# Side-chain changes in a nanobody directed at an ArsR/SmtB transcription factor

A glutamate on a helix of the target, an ArsR/SmtB family transcription factor from *Rhizobium rhizogenes*, accepts hydrogen bonds from the backbone of the starting nanobody's CDR3 loop. Beside it lies a largely hydrophobic surface that meets all three CDRs.

Target sequence: MIENDIFRALADPTRRAIFEKLAAGSTNASALREGMEISQPAMSQHLSALRSAGLIKDERQGRFVNYEVDPDGLALIAQWLAKYRAYWPARIDALKLLLKDMDQ

Starting nanobody: QVQLVESGGGLVQPGGSLRLSCAASGFIFMLFDMNWYRQVPGQGLEWVTSIDVVEITRYADSVKGRFTVSRDNPKSTVSLQMNSLKPEDTGVYYCMAVGFLTGTVKHWGQGTQVTVSS

Computed backbone of the complex, before any changes:
Amino acid sequence: MIENDIFRALADPTRRAIFEKLAAGSTNASALREGMEISQPAMSQHLSALRSAGLIKDERQGRFVNYEVDPDGLALIAQWLAKYRAYWPARIDALKLLLKDMDQ
Amino acid sequence: QVQLVESGGGLVQPGGSLRLSCAASGFIFMLFDMNWYRQVPGQGLEWVTSIDVVEITRYADSVKGRFTVSRDNPKSTVSLQMNSLKPEDTGVYYCMAVGFLTGTVKHWGQGTQVTVSS
């Protein structure tokens, strides 16, 4: 159930880019938009989708809201990758292609 | 702050060995494919080897059988064991991380010098 929500959220190439930026460090929505050509409402919508899927969480740091990768979502990704470990070359390439084929 | 720091370079005679290490910090290491590149004098940047998020390795033909790449996700490190070194292996070796999910987010290290000479 949660696994399906995660892959649906990551089907969007913009959400994949946002998620990987957060994997390189927590930050706020304004900083995420730097280097991305998307509006503030669009960024808010993407962050909401990632949060609802359990991939990221917001964290209050005083008055400011930062986003970071959710350890629970990361653990599900890790379990999924480990599931196909026995068939590494063909399976991981297929998983990478699946993620890219979900782009619209 | 993302950092990739290479170490282990040095001067070695032909036929010798070196072990390079790349220490990563400031990003979720398990989500990144790791690469080694080298800048050979008088040539462009050359891909050497890669190890992906599930530890599948690939090697350039020029180094197959002599070089071995490995990663340690708990320690956020990638290593390159270089055996049977040749003068043509001389160059600056760079560690590079590529985001598994996008294929476009890239982080580069500062490089470490490897010199193979008598």

All structures and binding outcomes here are computational estimates, and none has been measured. Residues are numbered sequentially along each chain, without an antibody numbering scheme. Each trial alters the binder and is compared with the baseline, the best design up to that point.

## Trial 1: I28L + T102I

I28L + T102I is predicted to destabilize the complex, leaving no reliable pose. In the baseline, CDR1 Ile28 rests against target Ala23, Val69 and Leu74, while CDR3 Thr102 hydrogen-bonds to target Glu20. Isoleucine lacks threonine's hydroxyl, which may explain the loss.

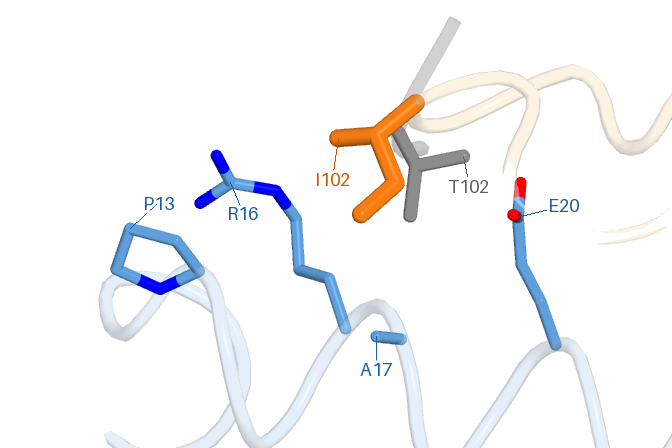
T102I near target Arg16, Ala17 and Glu20, with the old side chain gray, the new one orange and target residues blue. In every panel, a dashed line is a polar contact in that particular model; only those that persist from model to model count as bonds in the text.

## Trial 2: F100V + T102A

Following F100V + T102A, modelled binding is impaired and the binder's position becomes uncertain. Valine probably cannot span target Leu81, Lys96 and Leu99 as CDR3 Phe100 does, and alanine again removes the hydroxyl at 102.

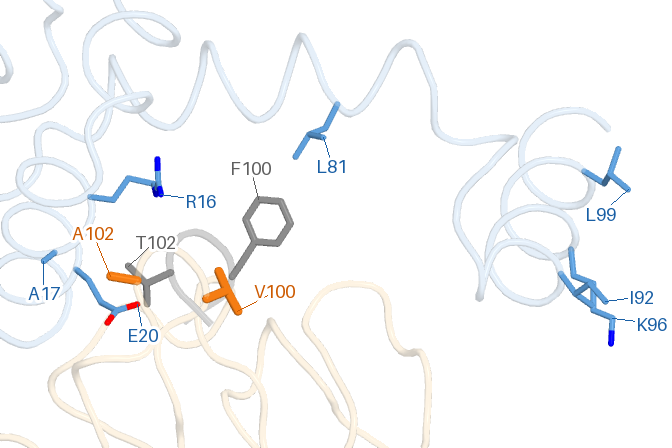
F100V and T102A with target Glu20, Leu81, Lys96 and Leu99.

## Trial 3: G26R + F27N + F32G + T102D

The G26R + F27N + F32G + T102D variant is predicted to bind less tightly than the baseline, with no dependable arrangement. CDR1 loses aromatic rings near target Ala23 and Ala24, and aspartate at 102 would probably repel target Glu20.

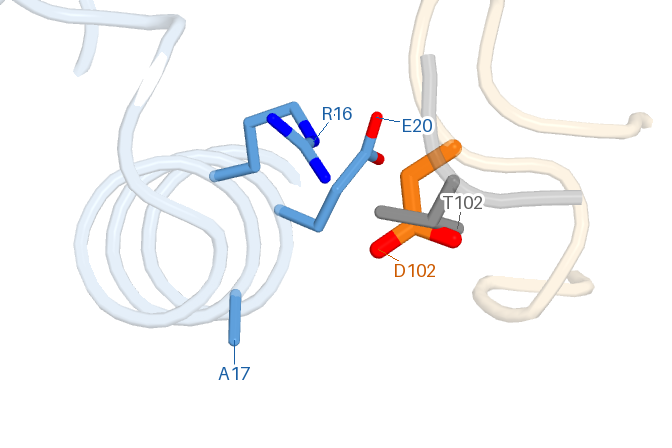
T102D beside target Arg16, Ala17 and Glu20.

## Trial 4: G26D + F27L + F100K + V105A

Adding G26D + F27L + F100K + V105A is expected to weaken binding, and no clear pose emerges. Binder Gly26 and Val105 only graze the target. A likelier cause is lysine at 100, which would bring positive charge among the target's leucines and near its Lys96.

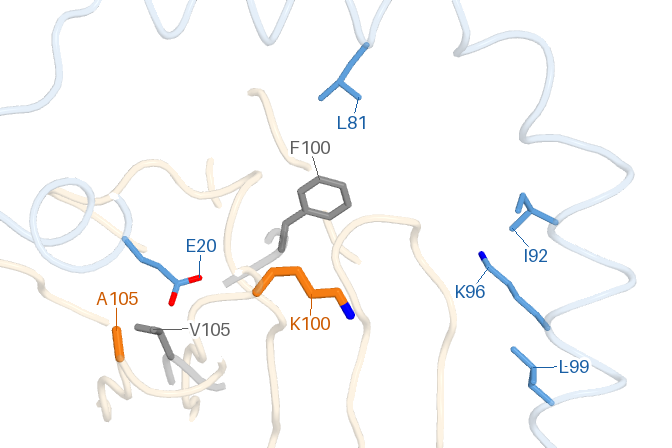
F100K and V105A with target Glu20, Leu81, Lys96 and Leu99.

## Trial 5: F27T + L101K

F27T + L101K destabilizes the modelled complex, whose geometry becomes uncertain. Binder Phe27 covers target Ala24, and Leu101 lies against target Arg16, Phe19 and Glu20. Although lysine could pair with the glutamate, it may suit the neighbouring ring and arginine poorly.

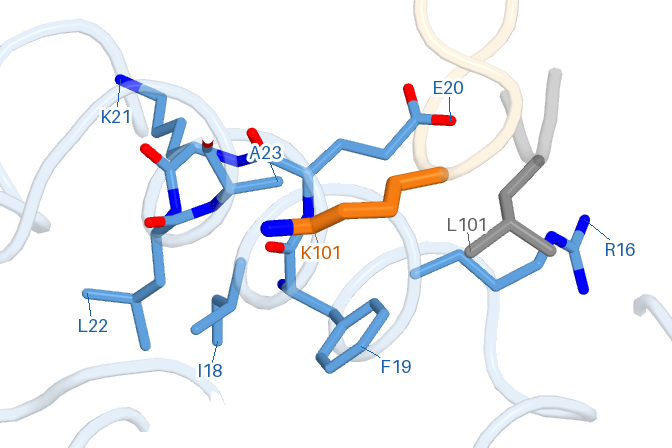
L101K, laid onto the baseline pose, near target Arg16, Phe19 and Glu20.

## Trial 6: G99N + L101V

Following G99N + L101V, predicted binding is impaired and the binder cannot be placed reliably. Asparagine may crowd CDR3 where Gly99 skims target Glu20, while valine may fall short of target Phe19.

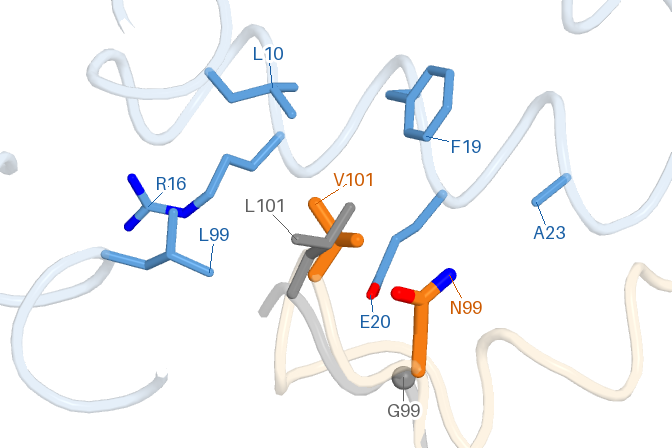
G99N and L101V, laid onto the baseline pose, near target Phe19 and Glu20.

## Trial 7: F27Q + I28W + D52L + T102R

The F27Q + I28W + D52L + T102R variant is computed to bind less tightly, without a trustworthy pose. Leucine cannot keep the salt bridge from CDR2 Asp52 to target Lys96, tryptophan may overfill position 28, and Thr102 is lost again.

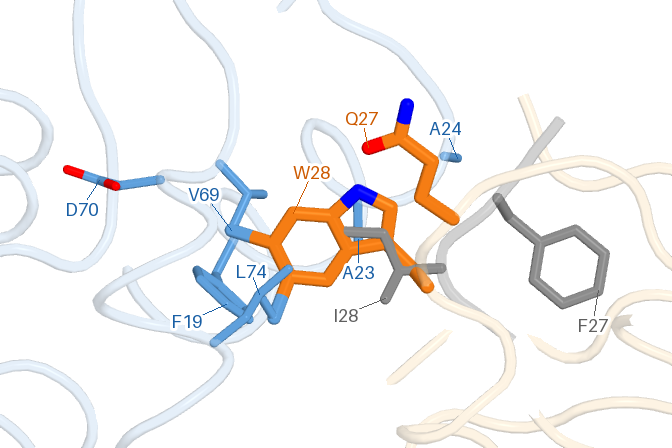
F27Q and I28W near target Ala23, Ala24, Val69 and Leu74.

## Trial 8: E55G + R58E + V98I + T104K

Adding E55G + R58E + V98I + T104K is expected to weaken binding and leaves the pose unresolved. None of the replaced residues touches the target consistently, so contacts do not explain the result.

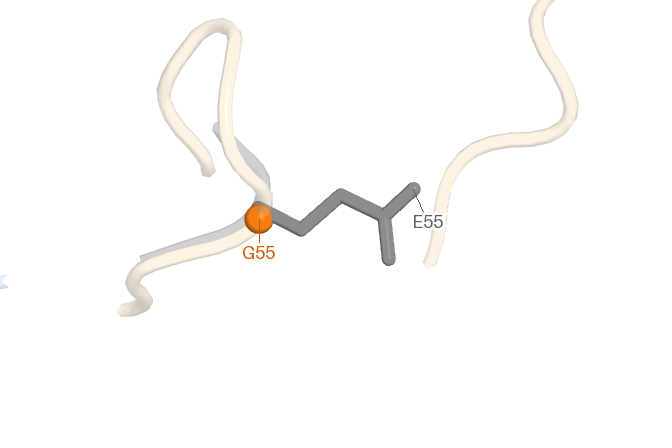
E55G, laid onto the baseline pose, with no target residue close enough to draw.

## Trial 9: V54F + V105N

V54F + V105N is predicted to stabilize the complex greatly and becomes the baseline. In CDR2, Val54 meets target Leu81 and Ile92, whereas phenylalanine meets Leu81 and Trp80, plausibly filling this hydrophobic area better. Binder Met30 also gains target Ile77. Asn105, like the valine before it, only brushes target Glu20, but neither change is tested alone.

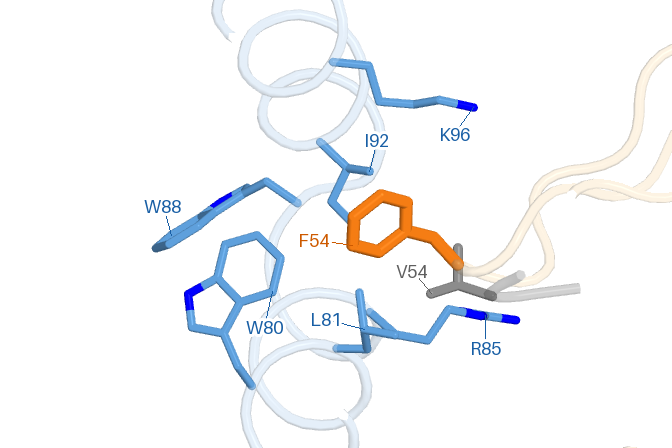
V54F among target Trp80, Leu81, Arg85 and Ile92.

## Trial 10: F54V + L101F

Following F54V + L101F, predicted binding is about unchanged, and the baseline stays. Valine gives up target Trp80 but contacts Leu81, Arg85 and Ile92, with a backbone hydrogen bond to Arg85. Binder Phe101 adds target Leu10 and Leu99 while losing the backbone bond to Arg16. The changes may offset each other, or the retained Asn105 may matter more than its contacts suggest.

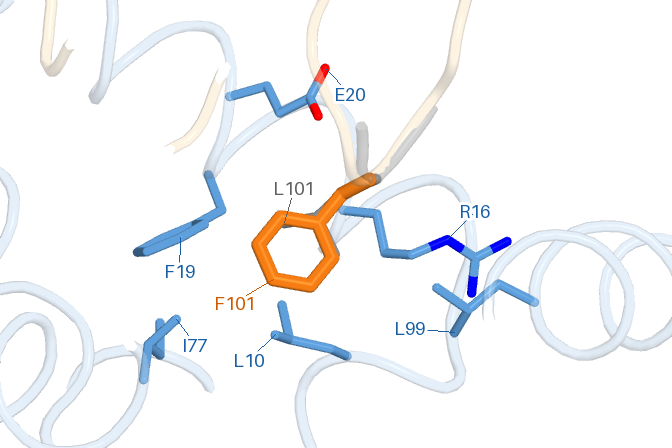
L101F among target Leu10, Arg16, Phe19, Glu20 and Leu99.

## Trial 11: F54D + N105R

The F54D + N105R variant is predicted to bind far less tightly, with no credible pose. Aspartate would put a charge against target Trp80 and Leu81, probably a costly burial, although the long arginine near target Glu20 may contribute.

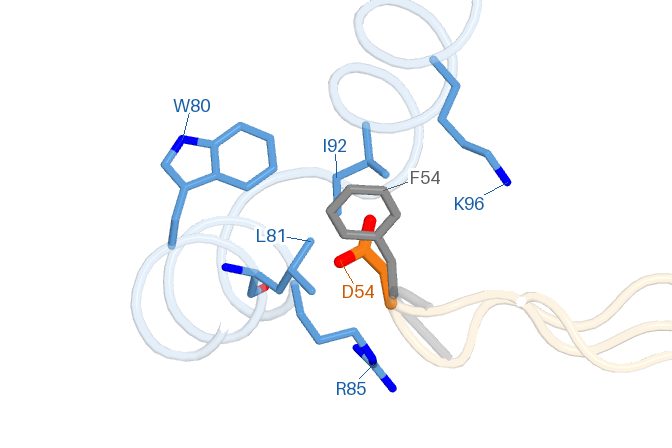
F54D, laid onto the baseline pose, near target Trp80 and Leu81.

## Trial 12: G26S + I28Y

Adding G26S + I28Y is expected to weaken binding. Tyr28 keeps isoleucine's backbone bond to target Ala23 and its contacts with Ala23, Val69 and Leu74. Ser26 remains peripheral, near target Ala24. These similar contacts leave the decline unexplained, though the larger ring may fit awkwardly.

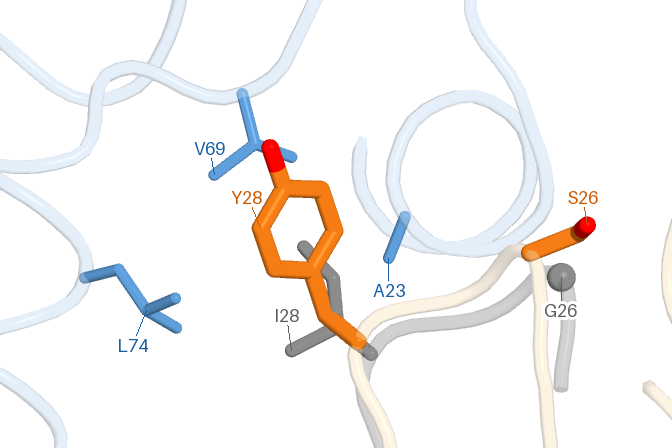
G26S and I28Y with target Ala23, Val69 and Leu74.

## Trial 13: I28A + M30L

I28A + M30L stabilizes the modelled complex and is carried forward. Ala28 releases target Val69 but keeps the backbone bond to Ala23. Leu30 retains target Leu74 and Ala78, exchanging Ile77 for Leu81.

Elsewhere, binder Phe32 settles against target Ala23 and Ala24, and Asn105 hydrogen-bonds to target Glu20. Binder Phe54 leaves target Trp80, and Leu101 leaves target Arg16. The smaller residue at 28 may let the loops reseat.

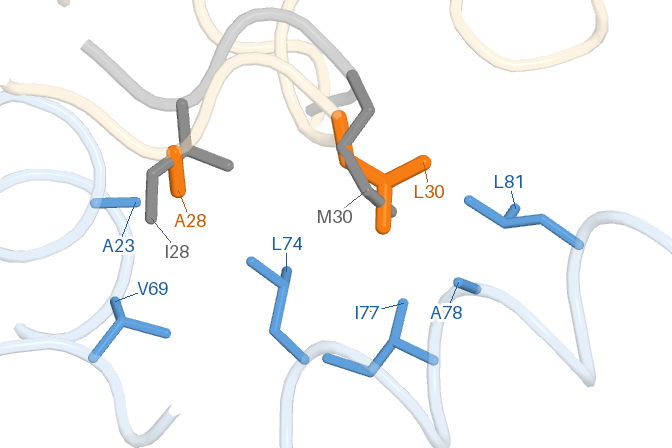
I28A and M30L with target Ala23, Leu74, Ala78 and Leu81.

## Trial 14: L31Y + G99A + T104F + N105Y

Following L31Y + G99A + T104F + N105Y, predicted binding is severely impaired. Tyr31 keeps leucine's contacts with target Phe19 and Leu74 and adds a hydrogen bond to Glu20. Ala99 and Tyr105 also press against that glutamate, but the Asn105 hydrogen bond disappears, and Phe104 finds no lasting partner.

Crowding around Glu20 may displace the binder, since its Leu30 loses target Ala78 and Leu81, and its Glu55 loses contact with target Arg85.

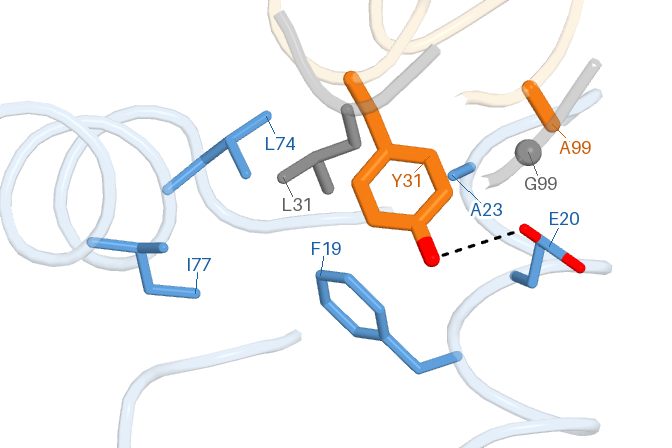
L31Y and G99A near target Phe19, Glu20, Ala23 and Leu74.

## Trial 15: E55G + N105V

The E55G + N105V variant is computed to bind far less tightly, and its pose is uncertain. In this baseline, CDR2 Glu55 forms a salt bridge with target Arg85, and Asn105 hydrogen-bonds to target Glu20. Neither replacement can supply these interactions, so either loss could be responsible.

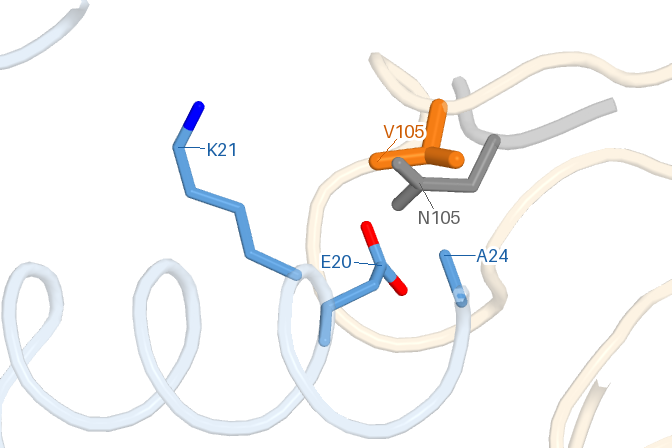
N105V beside target Glu20, Lys21 and Ala24.

## Trial 16: M34V + I56R + R58K + T104R

Adding M34V + I56R + R58K + T104R is expected to tighten binding, and the variant becomes the baseline. Arg56 gives up isoleucine's contact with target Trp88, keeps Ile92 and forms a salt bridge with Asp93, despite the like charge of target Lys96 nearby. Arg104 pairs with target Asp103, whereas threonine only skirted Glu20. Positions 34 and 58 remain without stable target contacts. The new salt bridges plausibly account for the gain, although no change is isolated.

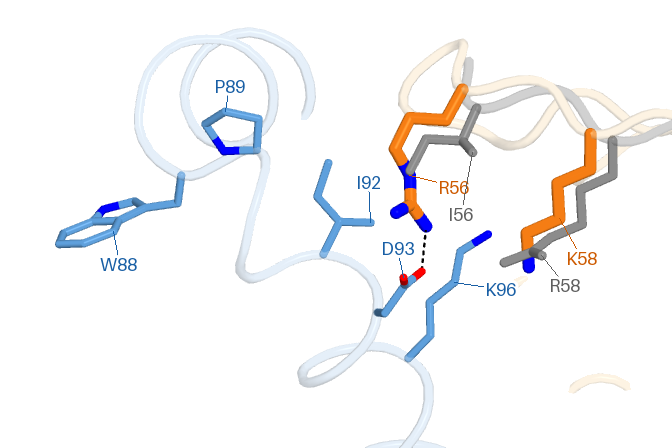
I56R and R58K with target Ile92, Asp93 and Lys96.

## The resulting design

The best design carries I28A + M30L + M34V + V54F + I56R + R58K + T104R + V105N. Its interface is modelled confidently, and its predicted binding is far better than that of the starting nanobody.

Final sequence: QVQLVESGGGLVQPGGSLRLSCAASGFAFLLFDVNWYRQVPGQGLEWVTSIDVFERTKYADSVKGRFTVSRDNPKSTVSLQMNSLKPEDTGVYYCMAVGFLTGRNKHWGQGTQVTVSS

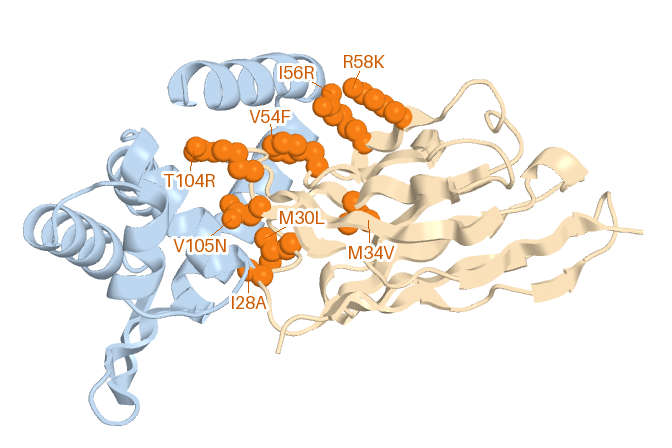
The final complex, with the target pale blue, the binder pale orange and side chains that differ from the start as orange spheres.

## What the target wants from a binder

Because changes always come in groups, these preferences are inferences. Around target Glu20, the predictions favor backbone hydrogen bonds from binder positions 100 to 102, small polar side chains at 102 and 105 (threonine and asparagine), and glycine at 99.

Along the hydrophobic surface formed by target Phe19, Ala23, Ala24, Leu74, Leu81 and Leu99, they favor binder phenylalanines at 27, 32, 54 and 100, leucines at 30 and 31, and leucine or phenylalanine at 101. Valine at 54 is tolerated alongside Phe101. Position 28 appears to need its backbone bond to target Ala23 more than a large side chain.

Around this core, they favor complementary charges: binder Asp33 and Asp52 with target Lys96, Glu55 with target Arg85, Arg56 with target Asp93, and Arg104 with target Asp103. They disfavor charges at binder positions 54, 100 and 101, bulky rings at 28, replacement of Thr102 and crowding around the target's Glu20.